A nanobody against a bacterial DUF86 protein: seventeen substitutions, one at a time

The target is a DUF86 domain-containing protein from bacteria, and the binder is a nanobody of 120 residues. Both chains are numbered sequentially from their first residue.

Target sequence: MSNEELESFEALTGRFARLSDIIIQKVLRYFDVLDLEDTGTVRDRINRAEKKGVIETAEDFIQIRLLRNEIAHEYKSDTIYAIFESVLELTPILLKSIEKIISYSTRYTDPI

Starting binder sequence: QVQLQESGGGSVQAGGSLRLSCVASGSQFIIAYSDWYRQAPGKQRELVAGISDDGSLDYGDFVKGRFTISRDNAKNTVYLQMDSLKPEDTAVYYCAALGKISPGKYKRYWGHGTQVTVSS

Structures and outcomes here alike come from computation; nothing has been measured at the bench.

The site lies almost wholly on target helices, with T41 on a loop beside them. It mixes greasy residues (I62, L66, L67, I83) with charged ones: R43, K51 and R65 are positive, while D44, E59, E70 and E89 are negative.

In the starting model, the binder's first CDR loop sets A32 against target L66, Y33 against R43, I62 and L66, and D35 in a salt bridge with R43. From the second, D58 hydrogen-bonds to T41 and packs on R43, though D44 brings a like charge close. In the third, L98 lies on L66, K100 pairs with E70, and P103 rests on T79. The backbone of G104 hydrogen-bonds to E70 and S86, Y106 packs on L66 and E70 and hydrogen-bonds to E70, and R108 pairs with E59 despite nearby R43. This starting design is the first reference.

1. What does a long, charged side chain do at a glycine in the second CDR loop, G50→K? Predicted affinity falls sharply, and the reference stays. G50 makes only slight contact with target R43. K50 packs on R43 and gains a salt bridge with D44, but binder D58 loses its hydrogen bond to T41 and its packing on R43, and Y106 no longer packs on E70. Probably the added bulk disturbs neighbors that matter more than the new pair.

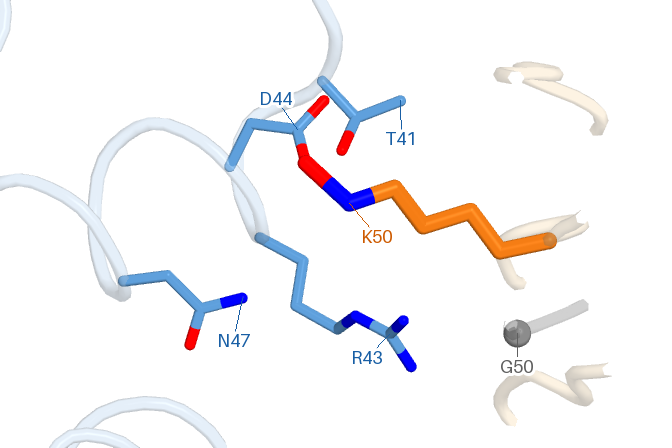
G50→K in close-up, with the old side chain gray, the new one orange, and target residues T41, R43, D44 and N47 blue. The close-ups each come from a single predicted structure, whose polar contacts are dashed; only those that persist from model to model count as bonds in the text.

2. Can a small polar residue stand in for a tyrosine in the first CDR loop, Y33→T? With this candidate, predicted affinity falls plainly, so the reference is unchanged. Y33 packs on target R43, I62 and L66; T33 keeps only a marginal touch on R43. The likely reason is size: threonine has no ring with which to cover this partly greasy patch.

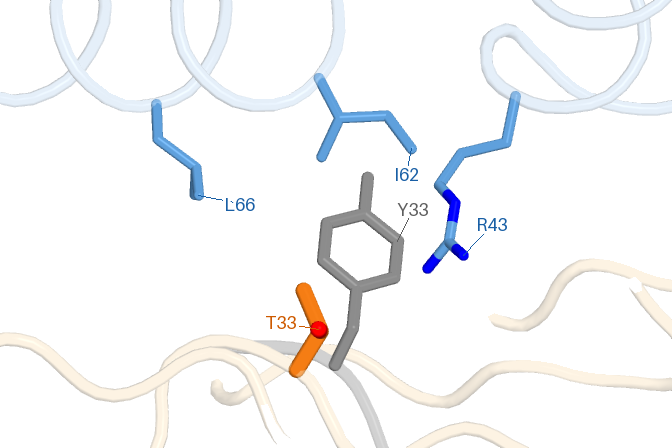
Y33→T, shown with target residues R43, I62 and L66.

3. And if a tyrosine late in the third CDR loop loses its side chain altogether, Y106→G? There is a sharp fall in predicted affinity, and the reference stands. Y106 packs on target L66 and E70 and hydrogen-bonds to E70. Glycine can supply neither through a side chain, and the model no longer places the residue with confidence. Losing both the ring and its polar group plausibly accounts for the drop.

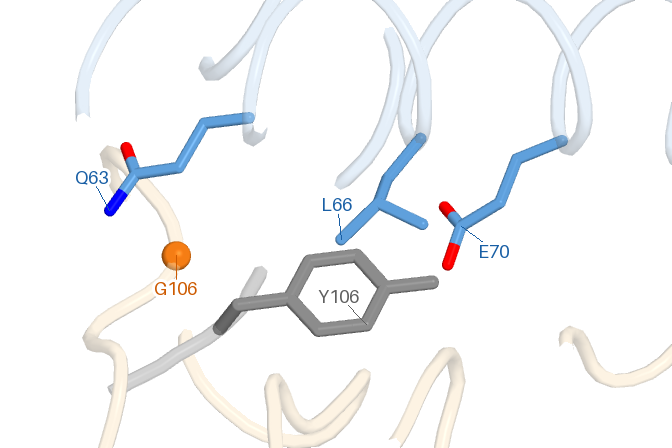
Y106→G, shown with target residues Q63, L66 and E70.

4. How does the same loop take a polar side chain in place of its proline, P103→N? Predicted affinity drops steeply; the reference remains. P103 packs on target T79, whereas N103 only grazes A82. The neighboring G104 also loses both backbone hydrogen bonds, to E70 and S86. Proline is the more rigid residue, so the swap may unsettle the loop as well as remove a contact.

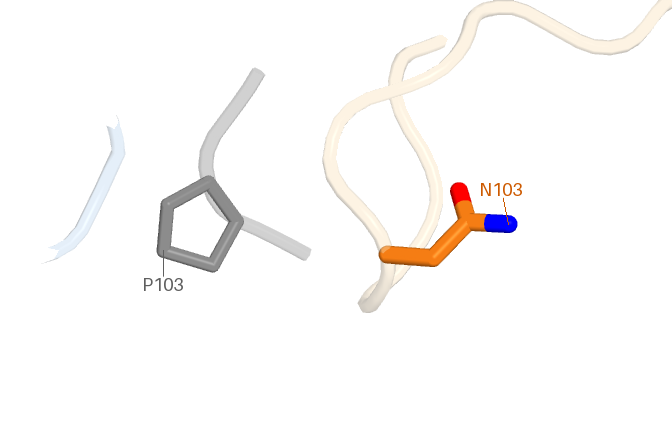
P103→N, with the old binder laid onto the new pose and no target residue near enough to draw.

5. What of a first-loop phenylalanine exchanged for a small polar residue, F29→S? Predicted affinity rises, and this candidate becomes the reference. Neither F29 nor S29 has a steady contact with the target, so the gain is not a direct one. Elsewhere, P103 adds packing on target A82 and I83, and the backbone of Y106 hydrogen-bonds to Q63, while Y33 gives up L66. These shifts accompany the rise, but they do not show how position 29 causes it.

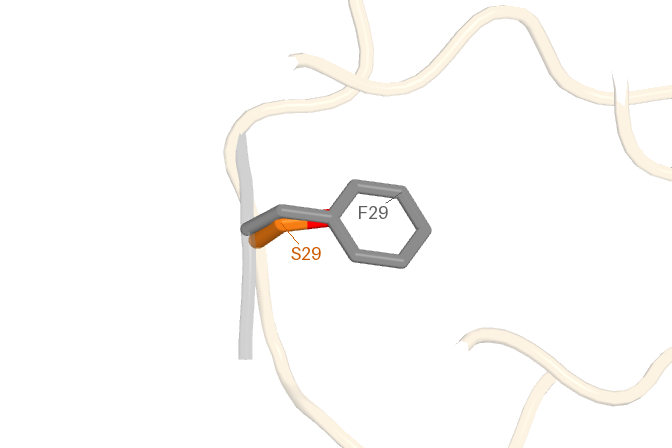
F29→S, with no target residue near enough to draw.

6. With S29 in place, what follows from a large aromatic side chain at a first-loop alanine, A32→Y? Predicted affinity rises again, and the new reference carries both S29 and Y32. Residue 32 packs on target L66 before and after, but tyrosine offers far more surface, which probably helps. Y106 now packs on Q63, and its side chain hydrogen-bonds to the backbone of L66 and L67. In exchange, its own backbone bond to Q63 goes, as does P103's packing on A82 and I83.

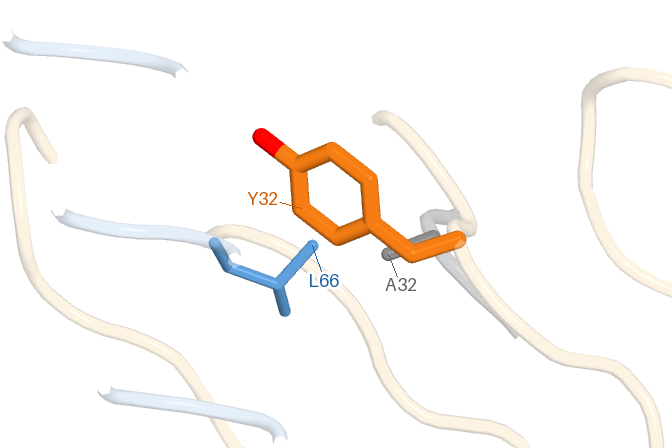
A32→Y, shown with target residue L66.

7. Does the tyrosine next door need its hydroxyl, or will a bare ring do, Y33→F? Predicted affinity holds about level, and the reference is kept. In the reference, Y33 packs on target R43 and I62, and F33 does the same. The one listed loss is D58's packing on T41. It seems the ring does the work here and the hydroxyl adds little.

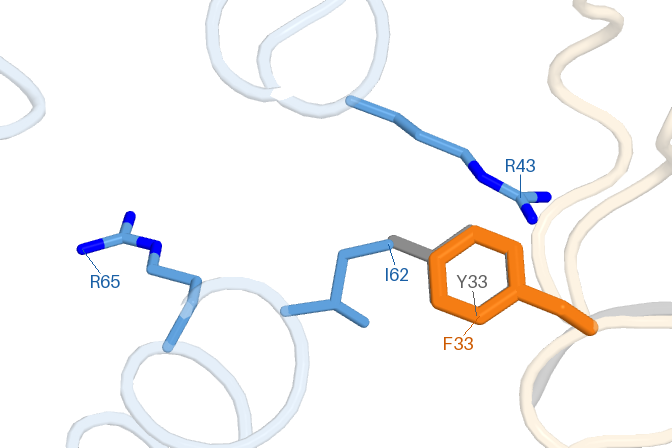
Y33→F, shown with target residues R43, I62 and R65.

8. Is one positive charge as good as another in the third CDR loop, K100→R? Predicted affinity barely moves, so the reference stays put. K100 forms a salt bridge with target E70, and R100 forms it too, although D58 again loses its packing on T41. The shared positive charge is the simplest explanation for the even result.

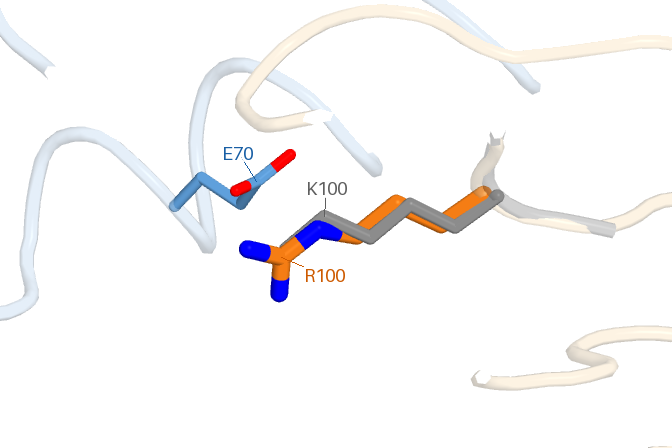
K100→R, shown with target residue E70.

9. What if the isoleucine beside it is trimmed slightly, I101→V? The candidate is a near tie in predicted affinity, and the reference does not change. Neither I101 nor V101 makes steady contact with the target, and no other contact changes. Swapping one greasy side chain for a slightly smaller one, away from the target, would be expected to matter little.

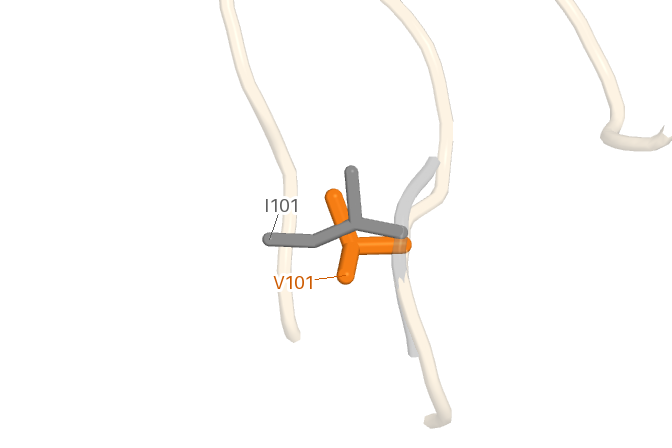
I101→V, with no target residue near enough to draw.

10. Back in the first loop, can a compact polar side chain replace the new tyrosine, Y32→N? Predicted affinity falls sharply; Y32 stays in the reference. Y32 packs on target L66, which N32 hardly reaches. Y33 moves onto L66, and binder D53 both packs there and forms a salt bridge with R65, yet Y106 loses its packing on Q63 and its hydrogen bonds to the backbone of L66 and L67. Asparagine, small and polar, is probably a poor partner for a leucine.

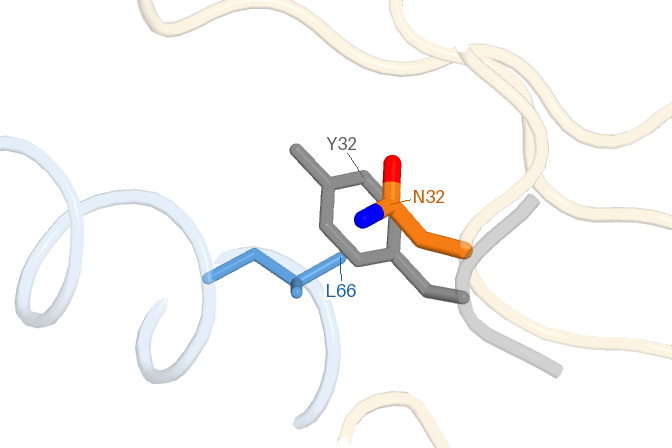
Y32→N, shown with target residue L66.

11. Would a long side chain with a positive charge serve better there, Y32→K? Again the predicted affinity falls a long way, and the reference holds. K32 has no steady contact with the target, so the packing on L66 disappears. L98 also leaves L66, L47 leaves R43, and Y106 loses its hydrogen bond to the backbone of L66. A charge facing a greasy leucine is the likely problem.

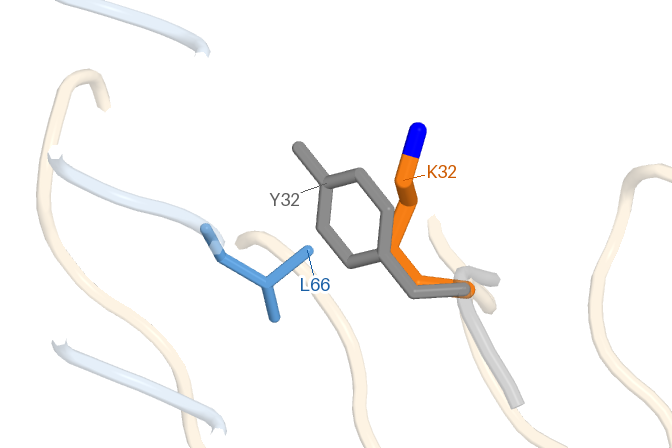
Y32→K, shown with target residue L66.

12. At position 106, can a greasy side chain without a ring or hydroxyl take over, Y106→L? Predicted affinity falls sharply, and the reference is retained. Y106 packs on target Q63, L66 and L67, and hydrogen-bonds to E70 and to the backbone of L66 and L67. L106 still packs on Q63 and L66, but every one of those hydrogen bonds is gone, along with the contact on L67; D58 also loses its packing on T41. Greasiness alone is apparently not enough here.

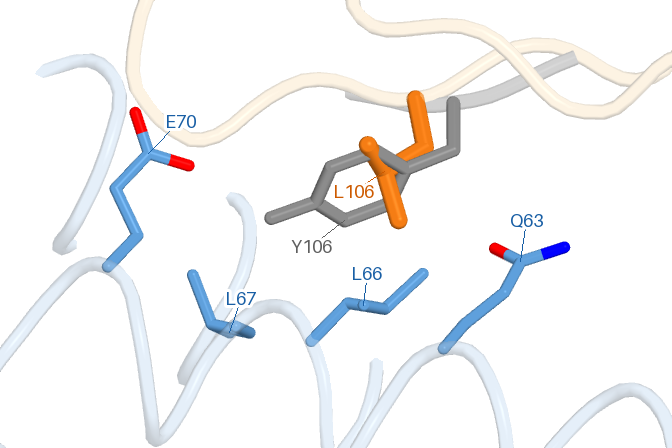
Y106→L, shown with target residues Q63, L66, L67 and E70.

13. What does serine, smaller still than asparagine, do in place of the proline, P103→S? Predicted affinity again drops steeply, leaving the reference as it was. P103's packing on target T79 gives way to a faint touch on A82. G104 loses its backbone hydrogen bonds to E70 and S86, and Y106 loses the one to the backbone of L66, while L98 gains packing on Q63. As with asparagine, the loss of a rigid proline may loosen the loop.

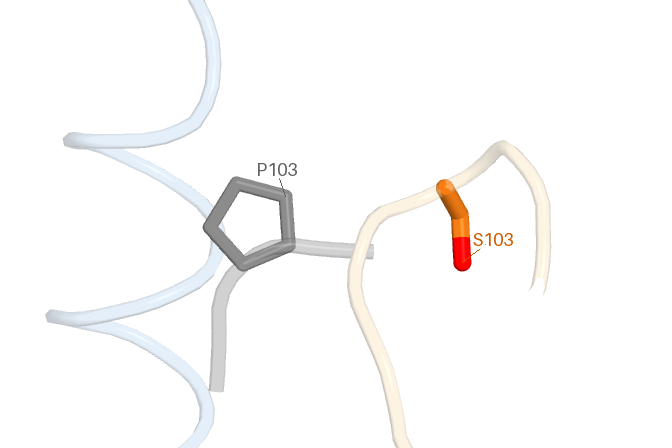
P103→S, with the old binder laid onto the new pose and no target residue near enough to draw.

14. Could an acidic side chain work where the tyrosine sits, Y106→E? This candidate's predicted affinity is far lower, and the reference stays. The model finds no dependable position for E106, so the packing on target Q63, L66 and L67 and the hydrogen bonds of Y106 cannot be counted on. A negative charge near target E70 would be expected to repel.

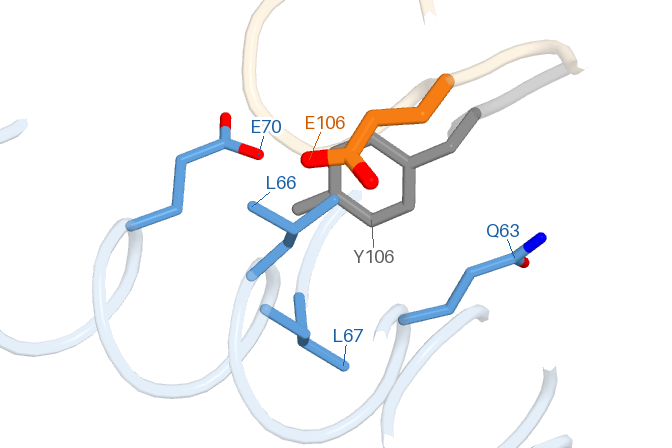
Y106→E, laid onto the earlier design's pose, with target residues Q63, L66, L67 and E70.

15. Does arginine, larger than lysine, manage at position 32, Y32→R? It does not: predicted affinity falls sharply, and the reference is unchanged. R32 makes no steady contact with the target. Y33 picks up packing on L66, but Y106 loses its packing on L67 and its hydrogen bonds to the backbone of L66 and L67. As with lysine, a charged group seems ill suited to L66.

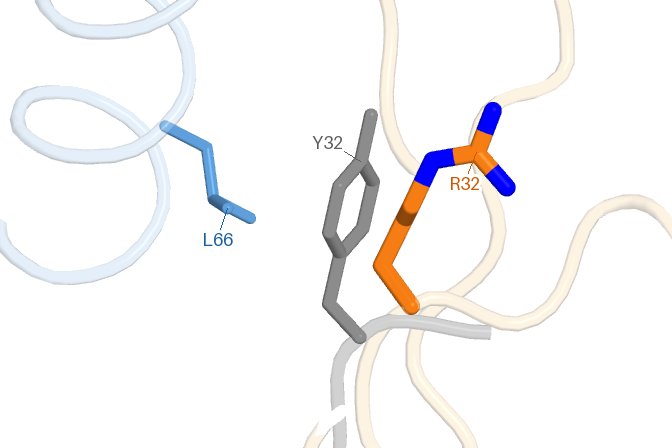
Y32→R, shown with target residue L66.

16. What becomes of the first loop's aspartate if an uncharged aromatic replaces it, D35→Y? Predicted affinity falls by a large margin, and the reference keeps D35. That aspartate forms a salt bridge with target R43. Tyrosine has no negative charge to offer, and the model cannot settle where Y35 goes. Loss of the charge pair is the plainest explanation.

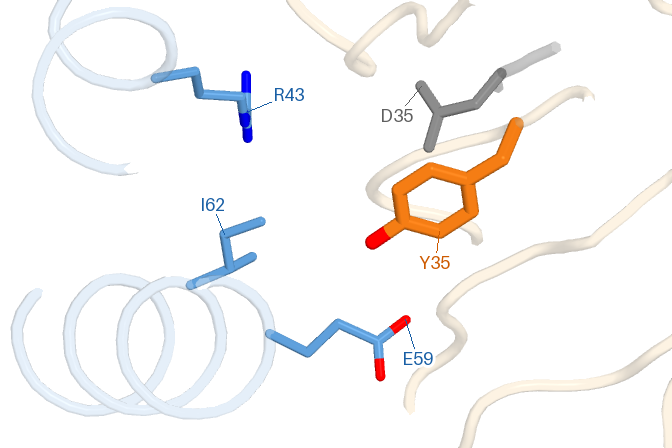
D35→Y, shown with target residues R43, E59 and I62.

17. And a shorter acid at position 106, Y106→D? Predicted affinity falls sharply here too, so the reference carries through. D106 has no reliable modelled position, and the tyrosine's packing and hydrogen bonds have no evident replacement. Aspartate lacks the ring and, like glutamate, brings a negative charge toward E70, which probably counts against it.

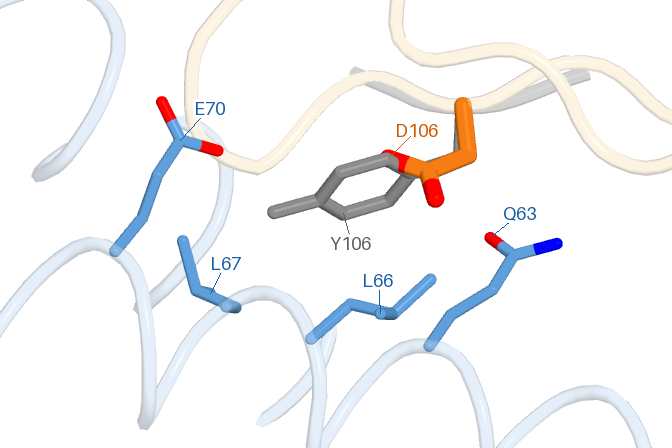
Y106→D, laid onto the earlier design's pose, with target residues Q63, L66, L67 and E70.

The overall best design therefore differs from the start by two substitutions, F29→S and A32→Y, and its predicted affinity is higher than the starting design's.

Final binder sequence: QVQLQESGGGSVQAGGSLRLSCVASGSQSIIYYSDWYRQAPGKQRELVAGISDDGSLDYGDFVKGRFTISRDNAKNTVYLQMDSLKPEDTAVYYCAALGKISPGKYKRYWGHGTQVTVSS

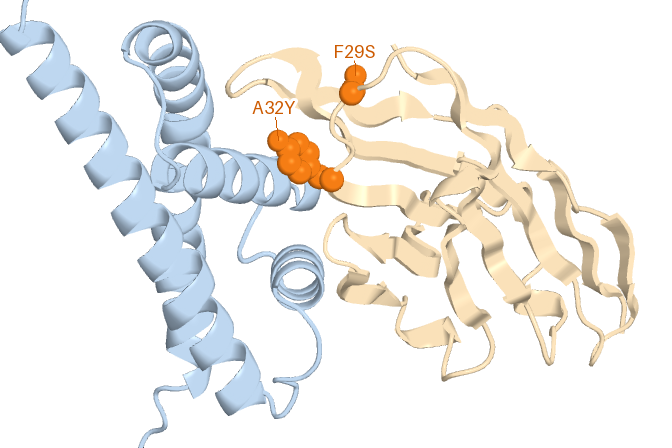
The whole final complex, with the target pale blue, the binder pale orange, and the side chains that differ from the start as orange spheres.

What, then, does this target want from a binder? The predictions favor aromatic side chains around the greasy patch. At position 32, tyrosine on target L66 does better than alanine, and asparagine, lysine and arginine all do much worse than tyrosine. Position 33 wants a ring against R43 and I62; tyrosine and phenylalanine score alike, while threonine is too small. Position 106 asks for more: tyrosine combines packing with hydrogen bonds, and glycine, leucine, glutamate and aspartate all fail to replace it.

Charge should be matched to its partner. D35 answers R43, and a positive residue at 100, lysine or arginine, answers E70. The final model also pairs D61 with K51, K105 with E89, and R108 with E59, but none of these was varied, so their worth is untested.

Proline at 103 is best kept, since both polar replacements cost its packing on T79 and G104's backbone hydrogen bonds. Glycine at 50 is best left small, given what lysine does there, though no other residue was tried. Away from direct contact, serine at 29 is favored over phenylalanine for reasons the contacts leave open, and position 101 accepts isoleucine or valine.

Above all, the predictions advise against charged or small polar groups facing L66, acids near E70, and new contacts bought at the expense of established ones.